A nanobody against a chagasin domain protein

A tryptophan in one of the target's loops was the landmark of this site, lying beside a tyrosine-bearing helical turn and a set of strands. The target was a proteinase inhibitor I42 chagasin domain-containing protein from the PVC group, possibly represented by just one domain, and the binder was a nanobody of 112 residues. Every structure and every effect on binding described here was computed, and none was measured.

Target sequence: MTLVAALAAFFSACSTAGGKSGGSFTEADSGKTFETSPGAAFDIHLKGNYTTGYSWNIASCDKNIIQPAGSKYTPSQPQRVGSGGIHHYTFNIVGKGQTTLKITYHRVWEKDVTPAQTFTLQIISK

Starting nanobody: EVQLVESGGGLVQAGGSLRLSCVASGIDISDNHLAWYRQPPGNERDWVATIFPGYTKYADSVKGRFTVSRDNAKNTLYLQMNSLEPEDTATYYCWDPWINIWGQGTLVTVSS

Here is the predicted structure of the unmutated complex.
């Protein structure tokens, strides 16, 4: 009496984003998890239009894990007022742990207004 | 360490002028939007002005009297305050809302 055990080998691609240098993220990446390690850097590219008074503002993060390193703004089109552009934000990974980076798009002088947009990134630094 | 340090406050008579400075260290503020706020004695902080690259916005109470500017070579934000009124008496703060950092403030007192 021969028992044939069919072993279904599920090859789950164990894809881990290694704790390596850099990542580059946009609005489409909001809500994702970024696995990394201290010494790495990453950047976030977010659409915005500062002539409307709106800006991206860090709402929360653990500064023992990530720290902002720089920002730049590139207008999408030339010299047209109100054309918008891309905010380029750079961050450094400075410690181990887990945090959620939350960035909100709002006018800083408007009180009690729901942000027009929210970007989040879950950071796992090992 | 990222810091914003305000200076230039003092005692001035009504109708006078002051220029406040906010010097940033540990971060380049050239492309940042930056704001001035003020806190009158016994009240909450009120927005005064915001500077963006190539654009400025002012609270109605200070339009035509206050001018915000920046000197990127000195990593410094300025607030030129003219035609000061006693109601302008407050501690003035600069703020970088992108990184959510406040300065320590500089006191302006306008006497009648």
């Amino acid at each position: 009496m021969t028992l044939v055990a069919a072993l279904a080998a599920f090859f789950s691609a164990c894809s881990t984003a290694g704790g390596k240098s850099g990542g580059s993220f946009t609005e489409a990446d909001s809500g994702k998890t970024f696995e990394t390690s201290p010494g790495a850097a990453f950047d976030i590219h977010l659409k915005g239009n500062y002539t409307t008074g709106y800006s991206w503002n860090i709402a929360s993060c653990d500064k023992n894990i990530i720290q902002p390193a720089g920002s730049k703004y590139t207008p999408s089109q030339p010299q047209r007022v109100g054309s918008g552009g891309i905010h380029h934000y750079t961050f450094n990974i400075v410690g181990k742990g887990q945090t959620t980076l939350k960035i909100t798009y709002h006018r800083v002088w408007e009180k009690d207004v729901t942000p027009a947009q929210t970007f989040t990134l879950q950071i796992i630094s090992k | 360490e990222v810091q914003l340090v305000e200076s230039g406050g003092g005692l001035v008579q009504a109708g006078g002028s002051l220029r406040l400075s906010c010097v940033a260290s540990g971060i380049d503020i050239s492309d940042n939007h930056l704001a001035w706020y003020r806190q009158p004695p016994g009240n909450e902080r009120d927005w005064v002005a915001t500077i963006f690259p190539g654009y400025t916005k002012y609270a109605d109470s200070v339009k035509g009297r206050f001018t915000v500017s920046r000197d990127n070579a000195k990593n410094t934000l300025y607030l030129q305050m003219n035609s000061l009124e006693p109601e302008d008496t407050a501690t003035y703060y600069c703020w970088d809302p992108w990184i959510n950092i406040w300065g320590q403030g500089t006191l302006v007192t306008v006497s009648s």

Residues are numbered sequentially along each chain, without an antibody numbering scheme. In the starting model, the nanobody's Trp47, Phe52 and Lys57 gathered around that tryptophan, target Trp109. CDR1 met the target's strands, CDR2 lay against target Tyr50, and CDR3 spanned target Val108, Ile58, Tyr89 and Pro68. Each mutant was built from and compared with the template, the best design up to that point. All mutations were in the nanobody.

1. Predicted affinity for the Tyr55→Phe mutant stayed about the same. In CDR2, the tyrosine had only grazed target Tyr50 and Thr51, and the phenylalanine, which lacks the hydroxyl, made no lasting contact. So loosely engaged a side chain probably had little to lose. The template was unchanged.

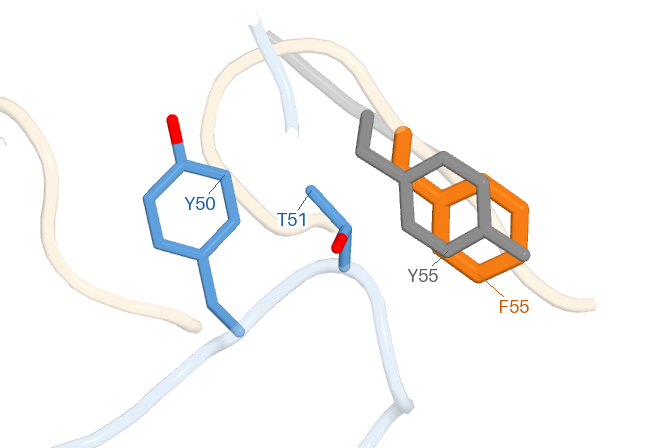
Tyr55→Phe beside target Tyr50 and Thr51, with the old side chain in gray, the new one in orange and target residues in blue. Here and below, any dashes link polar atoms that lie close in one sampled model; the discussion ignores those that don't recur across predictions.

2. With Pro97→His, modelled binding came out about equal to that of the template. This CDR3 position exchanged nonpolar contact with target Val108 for a hydrogen bond to the backbone of target Trp56. Nanobody His33 took up contact with Val108 but lost its hydrogen bond to target Asn57, and nanobody Phe52 left target Trp109. Gains and losses apparently cancelled, and the proline stayed.

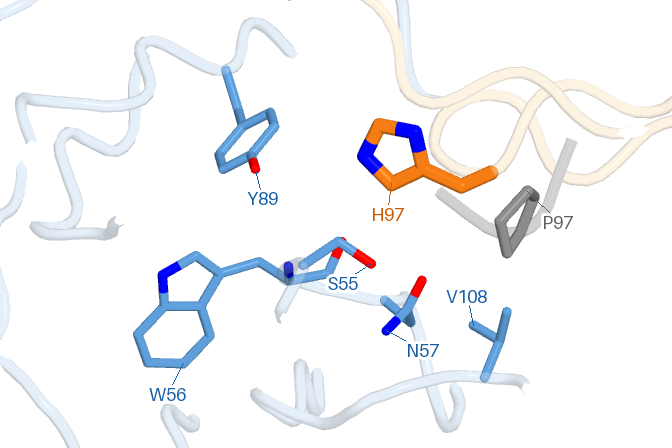
Pro97→His with target Ser55, Trp56, Asn57, Tyr89 and Val108.

3. The Phe52→Tyr mutant, modelled in complex with the target, seemed no different as a binder. The CDR2 ring still lay against target Tyr50, but now touched Ser55 in place of Gly53 and Trp109. In CDR1, His33 gained target Val108 and lost its bond to Asn57, while Asp31 slipped off target Lys72. The added hydroxyl brought no evident benefit and was not kept.

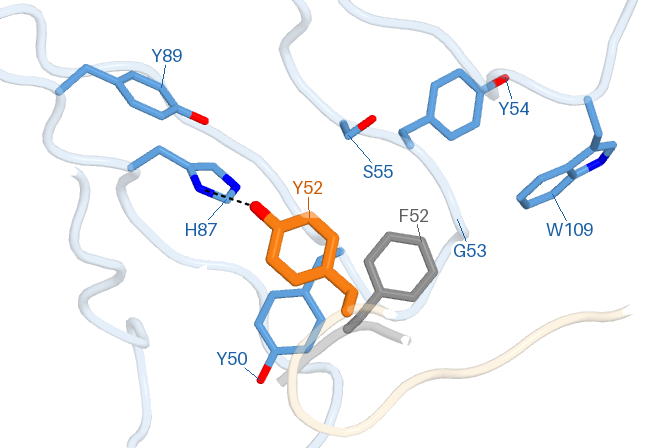
Phe52→Tyr among target Tyr50, Gly53, Ser55 and Trp109.

4. Asn100→Arg appeared to have no real effect on predicted binding. The CDR3 asparagine had merely brushed target Ile58 and Lys63. The longer arginine rested against Ile58 and hydrogen-bonded to the target backbone at Ile58 and Ala59, but nanobody Pro97 lost contact with target Val108. That loss may have offset the new bonds, and the template stood.

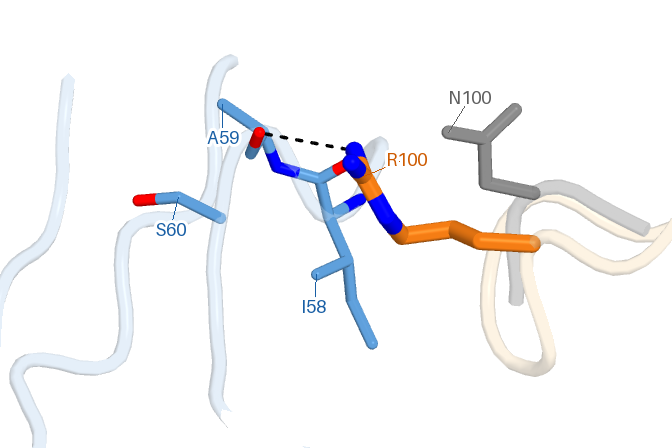
Asn100→Arg next to target Ile58, Ala59 and Ser60.

5. Predicted affinity for Asn100→His was likewise about level with the template. The histidine made firmer contact with target Lys63 than the asparagine had. Nanobody Pro97 gained contact with target Asn57, while nanobody Asp31 lost Lys72. Position 100 seemed to tolerate different polar side chains at this stage, and asparagine remained.

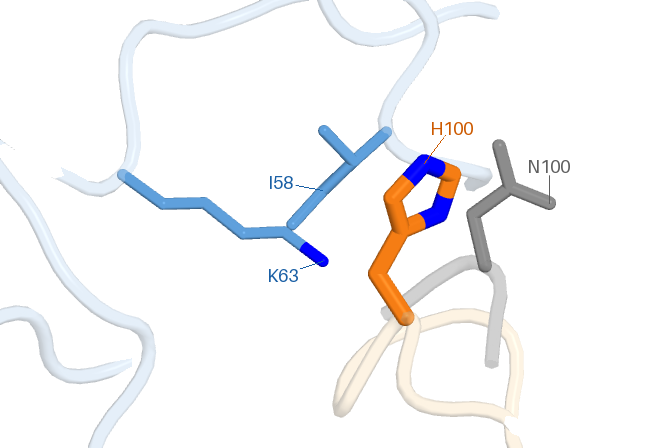
Asn100→His with target Ile58 and Lys63.

6. With Trp98→Phe, binding was predicted to be stronger than for the template. The CDR3 tryptophan had leaned on target Tyr89 and formed a backbone-to-backbone hydrogen bond with target Ile58. Phenylalanine preserved both interactions and also settled against target Trp56, Asn57 and Ile58. The smaller ring probably fitted this largely hydrophobic strand surface more snugly. This mutant became the template.

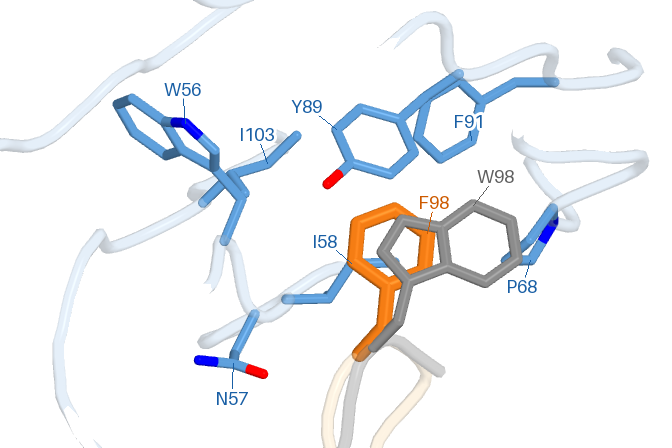
Trp98→Phe among target Trp56, Asn57, Ile58, Tyr89, Phe91 and Ile103.

7. Modelled on the target, the Pro53→Ile mutant looked like a stronger binder. In CDR2, proline had touched target Tyr50 and bonded to it through the backbone. Isoleucine gave up that hydrogen bond but contacted both Tyr50 and Tyr73, plausibly because its side chain projects further toward those rings. In CDR1, Ile27 gained target Pro68 and Ala69, and Asp28 formed a salt bridge with target Lys72. The mutation was carried forward, although nanobody His33, Pro97 and Phe98 let go of target Asn57, Val108 and Trp56, respectively.

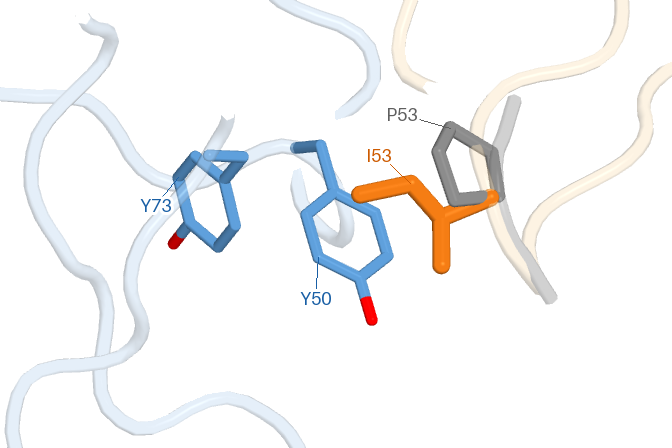
Pro53→Ile with target Tyr50 and Tyr73.

8. Phe52→Tyr, made again on the new template, appeared to impair predicted binding. The ring kept target Tyr50 and added both contact and a hydrogen bond with target His87, but the salt bridge between nanobody Asp28 and target Lys72 disappeared. The local contacts did not explain the decline. Since the same mutation had been neutral earlier, its effect seemed to depend on the surrounding residues. Phenylalanine was retained.

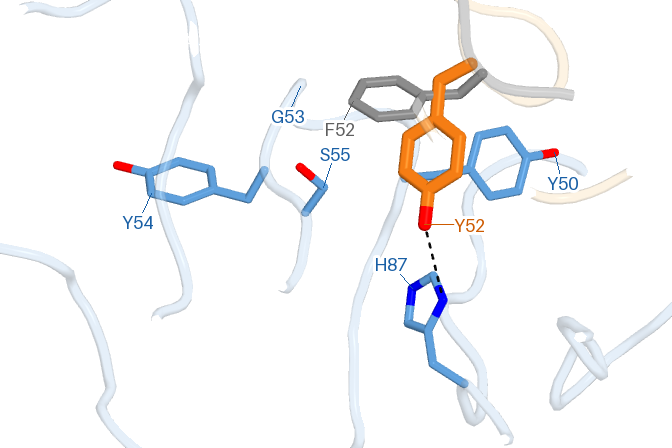
Phe52→Tyr near target Tyr50, Ser55 and His87.

9. Predicted affinity for the Phe52→Pro mutant fell sharply. Proline touched target Gly53 in place of Tyr50, and nanobody Ile27 and Asp28 lost their hold on target Pro68, Ala69 and Lys72. New contacts from nanobody His33 to target Tyr50 and Gly53, and from Pro97 to Val108, did not compensate. Removing the aromatic ring while constraining the backbone may have changed how CDR2 sat. The mutant was discarded.

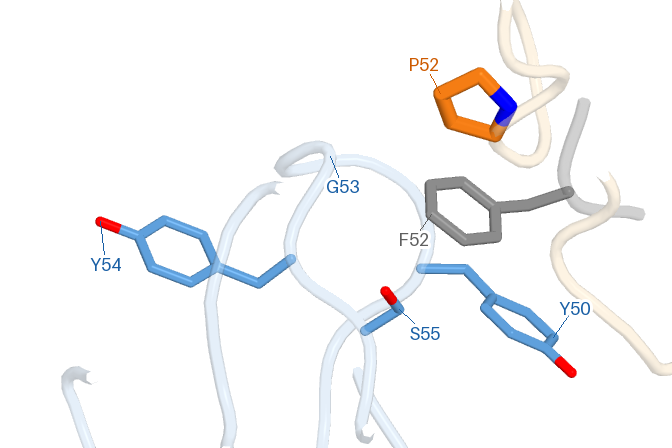
Pro in place of Phe52, with target Tyr50, Gly53, Tyr54 and Ser55.

10. With Ile27→Tyr, Phe52→Ser and Tyr55→Val together, modelled binding came out far weaker than for the template. In CDR1, Tyr27 only skimmed target Pro68 and Ala69, where isoleucine had fitted closely, and the Asp28 salt bridge broke. Ser52 hardly reached target Tyr50. Nanobody Tyr55 had by now engaged target Tyr50, Thr51, Gly53 and Trp109, and valine kept only Tyr50 and Thr51. Losing aromatic surface from CDR2 was a plausible cause, but no single mutation could be blamed, and none was kept.

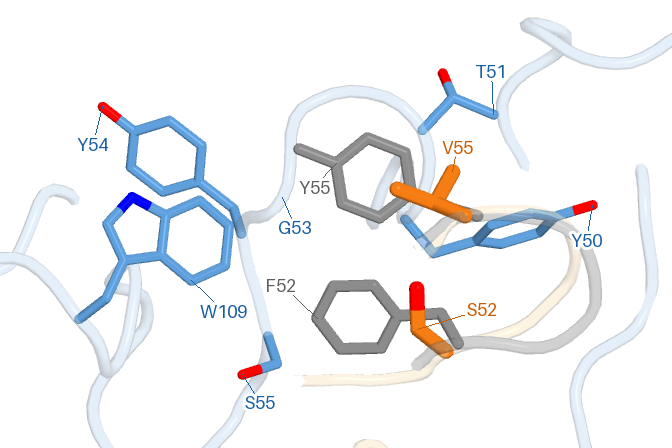
Tyr55→Val and Phe52→Ser with target Tyr50, Thr51, Gly53 and Trp109.

11. The mutant combining Trp95→Met, Asn100→Arg and Ile101→Gln in CDR3 seemed a much weaker binder in the model. Methionine lost the tryptophan's contact with target Val108. Asn100 had by this stage hydrogen-bonded to target Ile58 and Lys63, whereas arginine only grazed Ile58, and Gln101 lost a faint touch on Lys63. The contacts of nanobody Ile27 and Asp28 went too, despite gains at Phe52 and Phe98. Arg100 had been neutral alone, but on another template, so the cause stayed unresolved. The set was dropped.

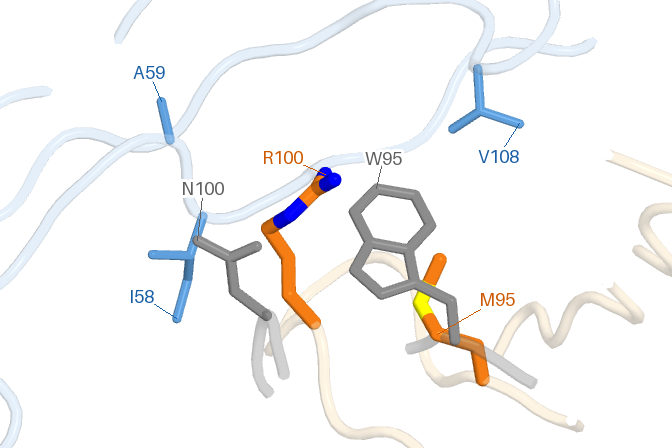
Asn100→Arg and Trp95→Met with target Ile58, Ala59 and Val108.

12. His33→Trp, Gly54→Ala and Pro97→Val together appeared to improve predicted binding greatly. In CDR1, histidine had rested only on target Ser55, whereas the broader tryptophan covered target Tyr50, Gly53, Tyr54 and Ser55. Val97 contacted target Val108 and bonded through its backbone to Asn57, while the backbone bond to target Ile58 passed from nanobody position 97 to Phe98. Ala54, in CDR2, made no stable contact. The Asp28 salt bridge and the contacts of Ile27 and Phe98 with target Pro68 were lost, so they were evidently dispensable here. The wider coverage by Trp33 may have helped, but it was never tested alone. All three mutations entered the template.

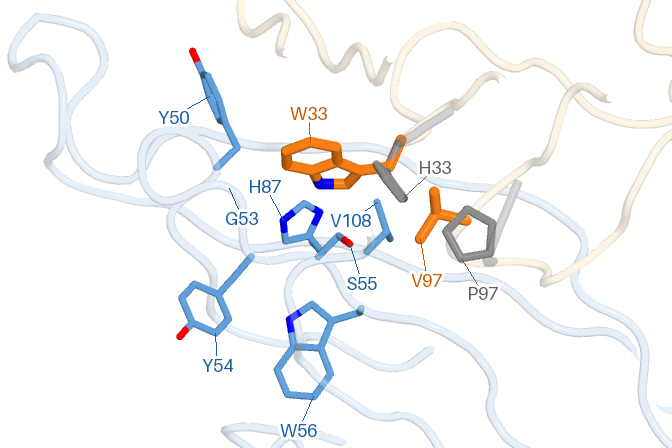
His33→Trp and Pro97→Val with target Tyr50, Gly53, Tyr54, Ser55 and Val108.

13. Predicted affinity for the Phe98→Ala mutant went down. The phenylalanine had nestled among target Trp56, Ile58, Tyr89, Phe91 and Ile103, with its backbone bonded to Ile58. Alanine made only glancing contacts, and neighbouring Val97 lost its hydrogen bond to target Asn57 while still touching it. A methyl group was presumably too small for a hollow that had suited phenylalanine better than tryptophan. Phe98 stayed.

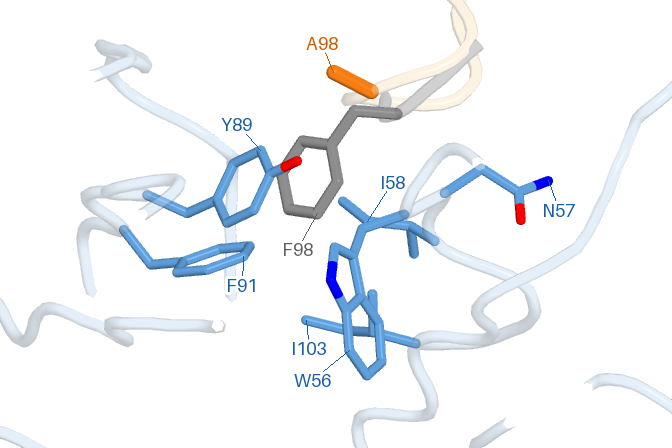
Phe98→Ala among target Trp56, Ile58, Tyr89, Phe91 and Ile103.

14. With Phe52→Trp, Tyr55→Leu and Phe98→Thr, binding was predicted to be far weaker than for the template. Phe52 had spanned target Tyr50, Tyr73 and His87, but tryptophan held only Tyr50. Leu55 kept none of the tyrosine's contacts. Thr98 preserved the backbone bond to target Ile58 and both touched and bonded to Tyr89, but lost the rest of the hydrophobic cluster. Although nanobody Trp33 gained contacts, framework Tyr37 lost its hydrogen bond to target Val108, and Asp46 its salt bridge with target Lys111. The damage could not be apportioned among the mutations, and the template stood.

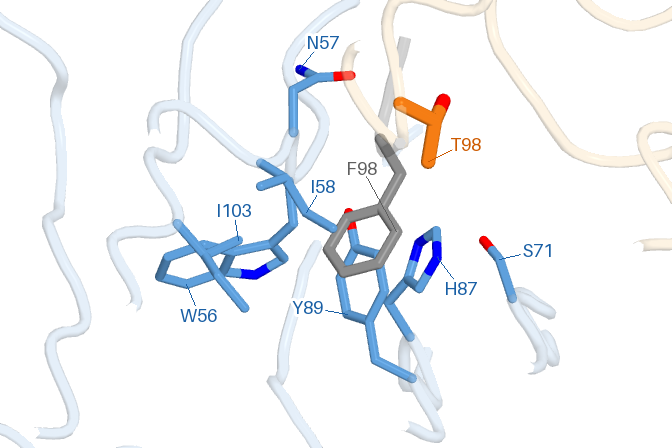
Phe98→Thr with target Trp56, Ile58, Tyr89 and Ile103.

15. In the modelled complex, the mutant carrying Asp31→Gly, Tyr55→Val and Ile99→Arg seemed a weaker binder. In CDR1, glycine kept a backbone bond to target Ser71 but lost the aspartate's contact with Lys72 and its hydrogen bond to the Tyr73 backbone. Val55 again fell short of target Gly53 and Trp109. In CDR3, Arg99 still touched target Pro68 and added a bond to the Ala69 backbone. The two shortened side chains may have cost more than arginine returned, though none was tested separately. The mutant was set aside.

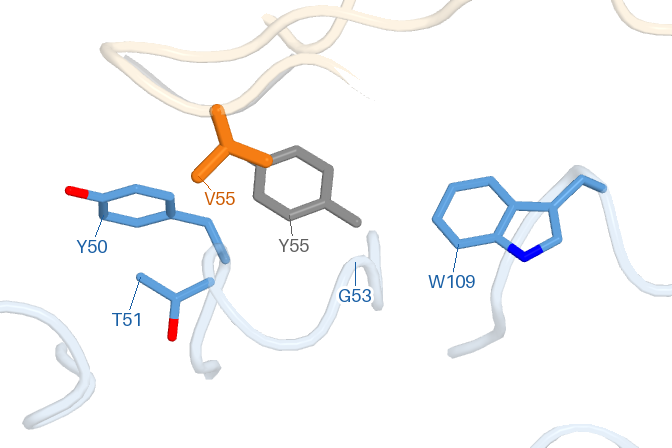
Tyr55→Val with target Tyr50, Thr51, Gly53 and Trp109.

16. Asn32→Glu, Ile53→Leu and Ile99→Leu together appeared to improve predicted binding. Each new residue kept its predecessor's partners: Glu32 in CDR1 hydrogen-bonded to target Ser71, Leu53 lay against target Tyr50 and Tyr73, and Leu99 met target Pro68. The only addition was contact between nanobody Phe98 and target Asn57. A subtly better fit was possible, but the contacts did not clearly account for the gain. All three mutations were kept.

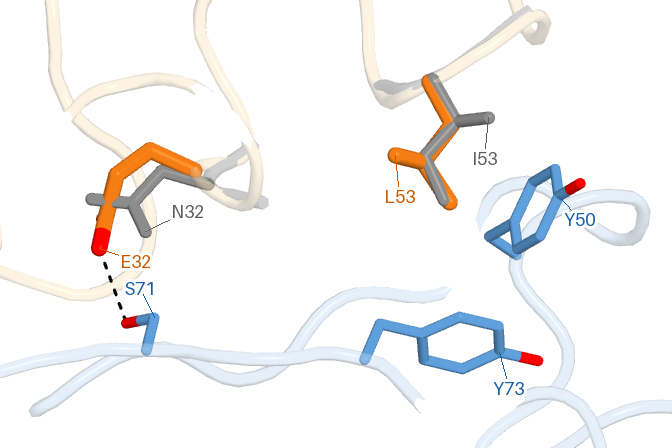
Ile53→Leu and Asn32→Glu with target Tyr50, Ser71 and Tyr73.

This last mutant was the best design overall, with a confidently modelled interface and far stronger predicted binding than the start. It carried Asn32→Glu, His33→Trp, Pro53→Leu, Gly54→Ala, Pro97→Val, Trp98→Phe and Ile99→Leu.

Final nanobody: EVQLVESGGGLVQAGGSLRLSCVASGIDISDEWLAWYRQPPGNERDWVATIFLAYTKYADSVKGRFTVSRDNAKNTLYLQMNSLEPEDTATYYCWDVFLNIWGQGTLVTVSS

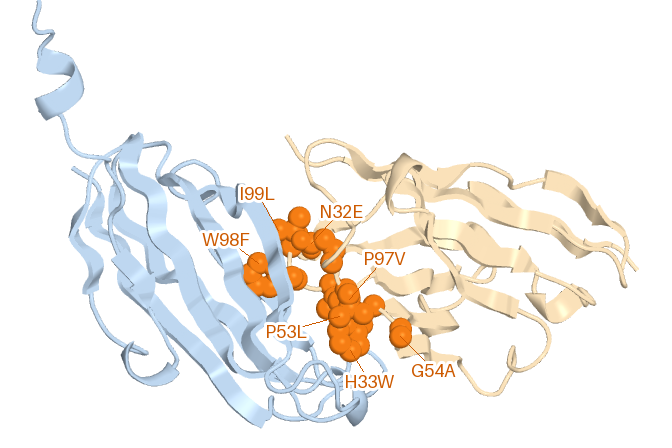
The whole final complex, with the target in pale blue, the nanobody in pale orange and side chains that differ from the start as orange spheres.

The predictions favored nonpolar side chains of well-matched size on two patches of this target. The hollow formed by target Trp56, Ile58, Tyr89, Phe91 and Ile103 took phenylalanine at nanobody position 98 better than tryptophan or alanine. Around target Tyr50 and Tyr73, the preference was for phenylalanine at 52 and a branched aliphatic residue at 53. Trp33 and Tyr55 extended that aromatic cover, although support for them came from combined mutations and modelled contacts.

Around these patches, the favored design placed nonpolar Trp95 and Val97 against target Val108, Leu99 against target Pro68, and Trp47 and Lys57 against target Trp109. Nanobody Asp31, Glu32, Tyr37 and Asn100 supplied hydrogen bonds, and the acidic Glu44 and Asp46 paired with target Lys111. The predictions argued against alanine at 98, proline or tyrosine at 52 and, less certainly, small or aliphatic replacements for Tyr55. They also gave no reason to chase hydrogen bonds alone, since mutants that added them at positions 52, 97 and 100 without other mutations were predicted to bind no better.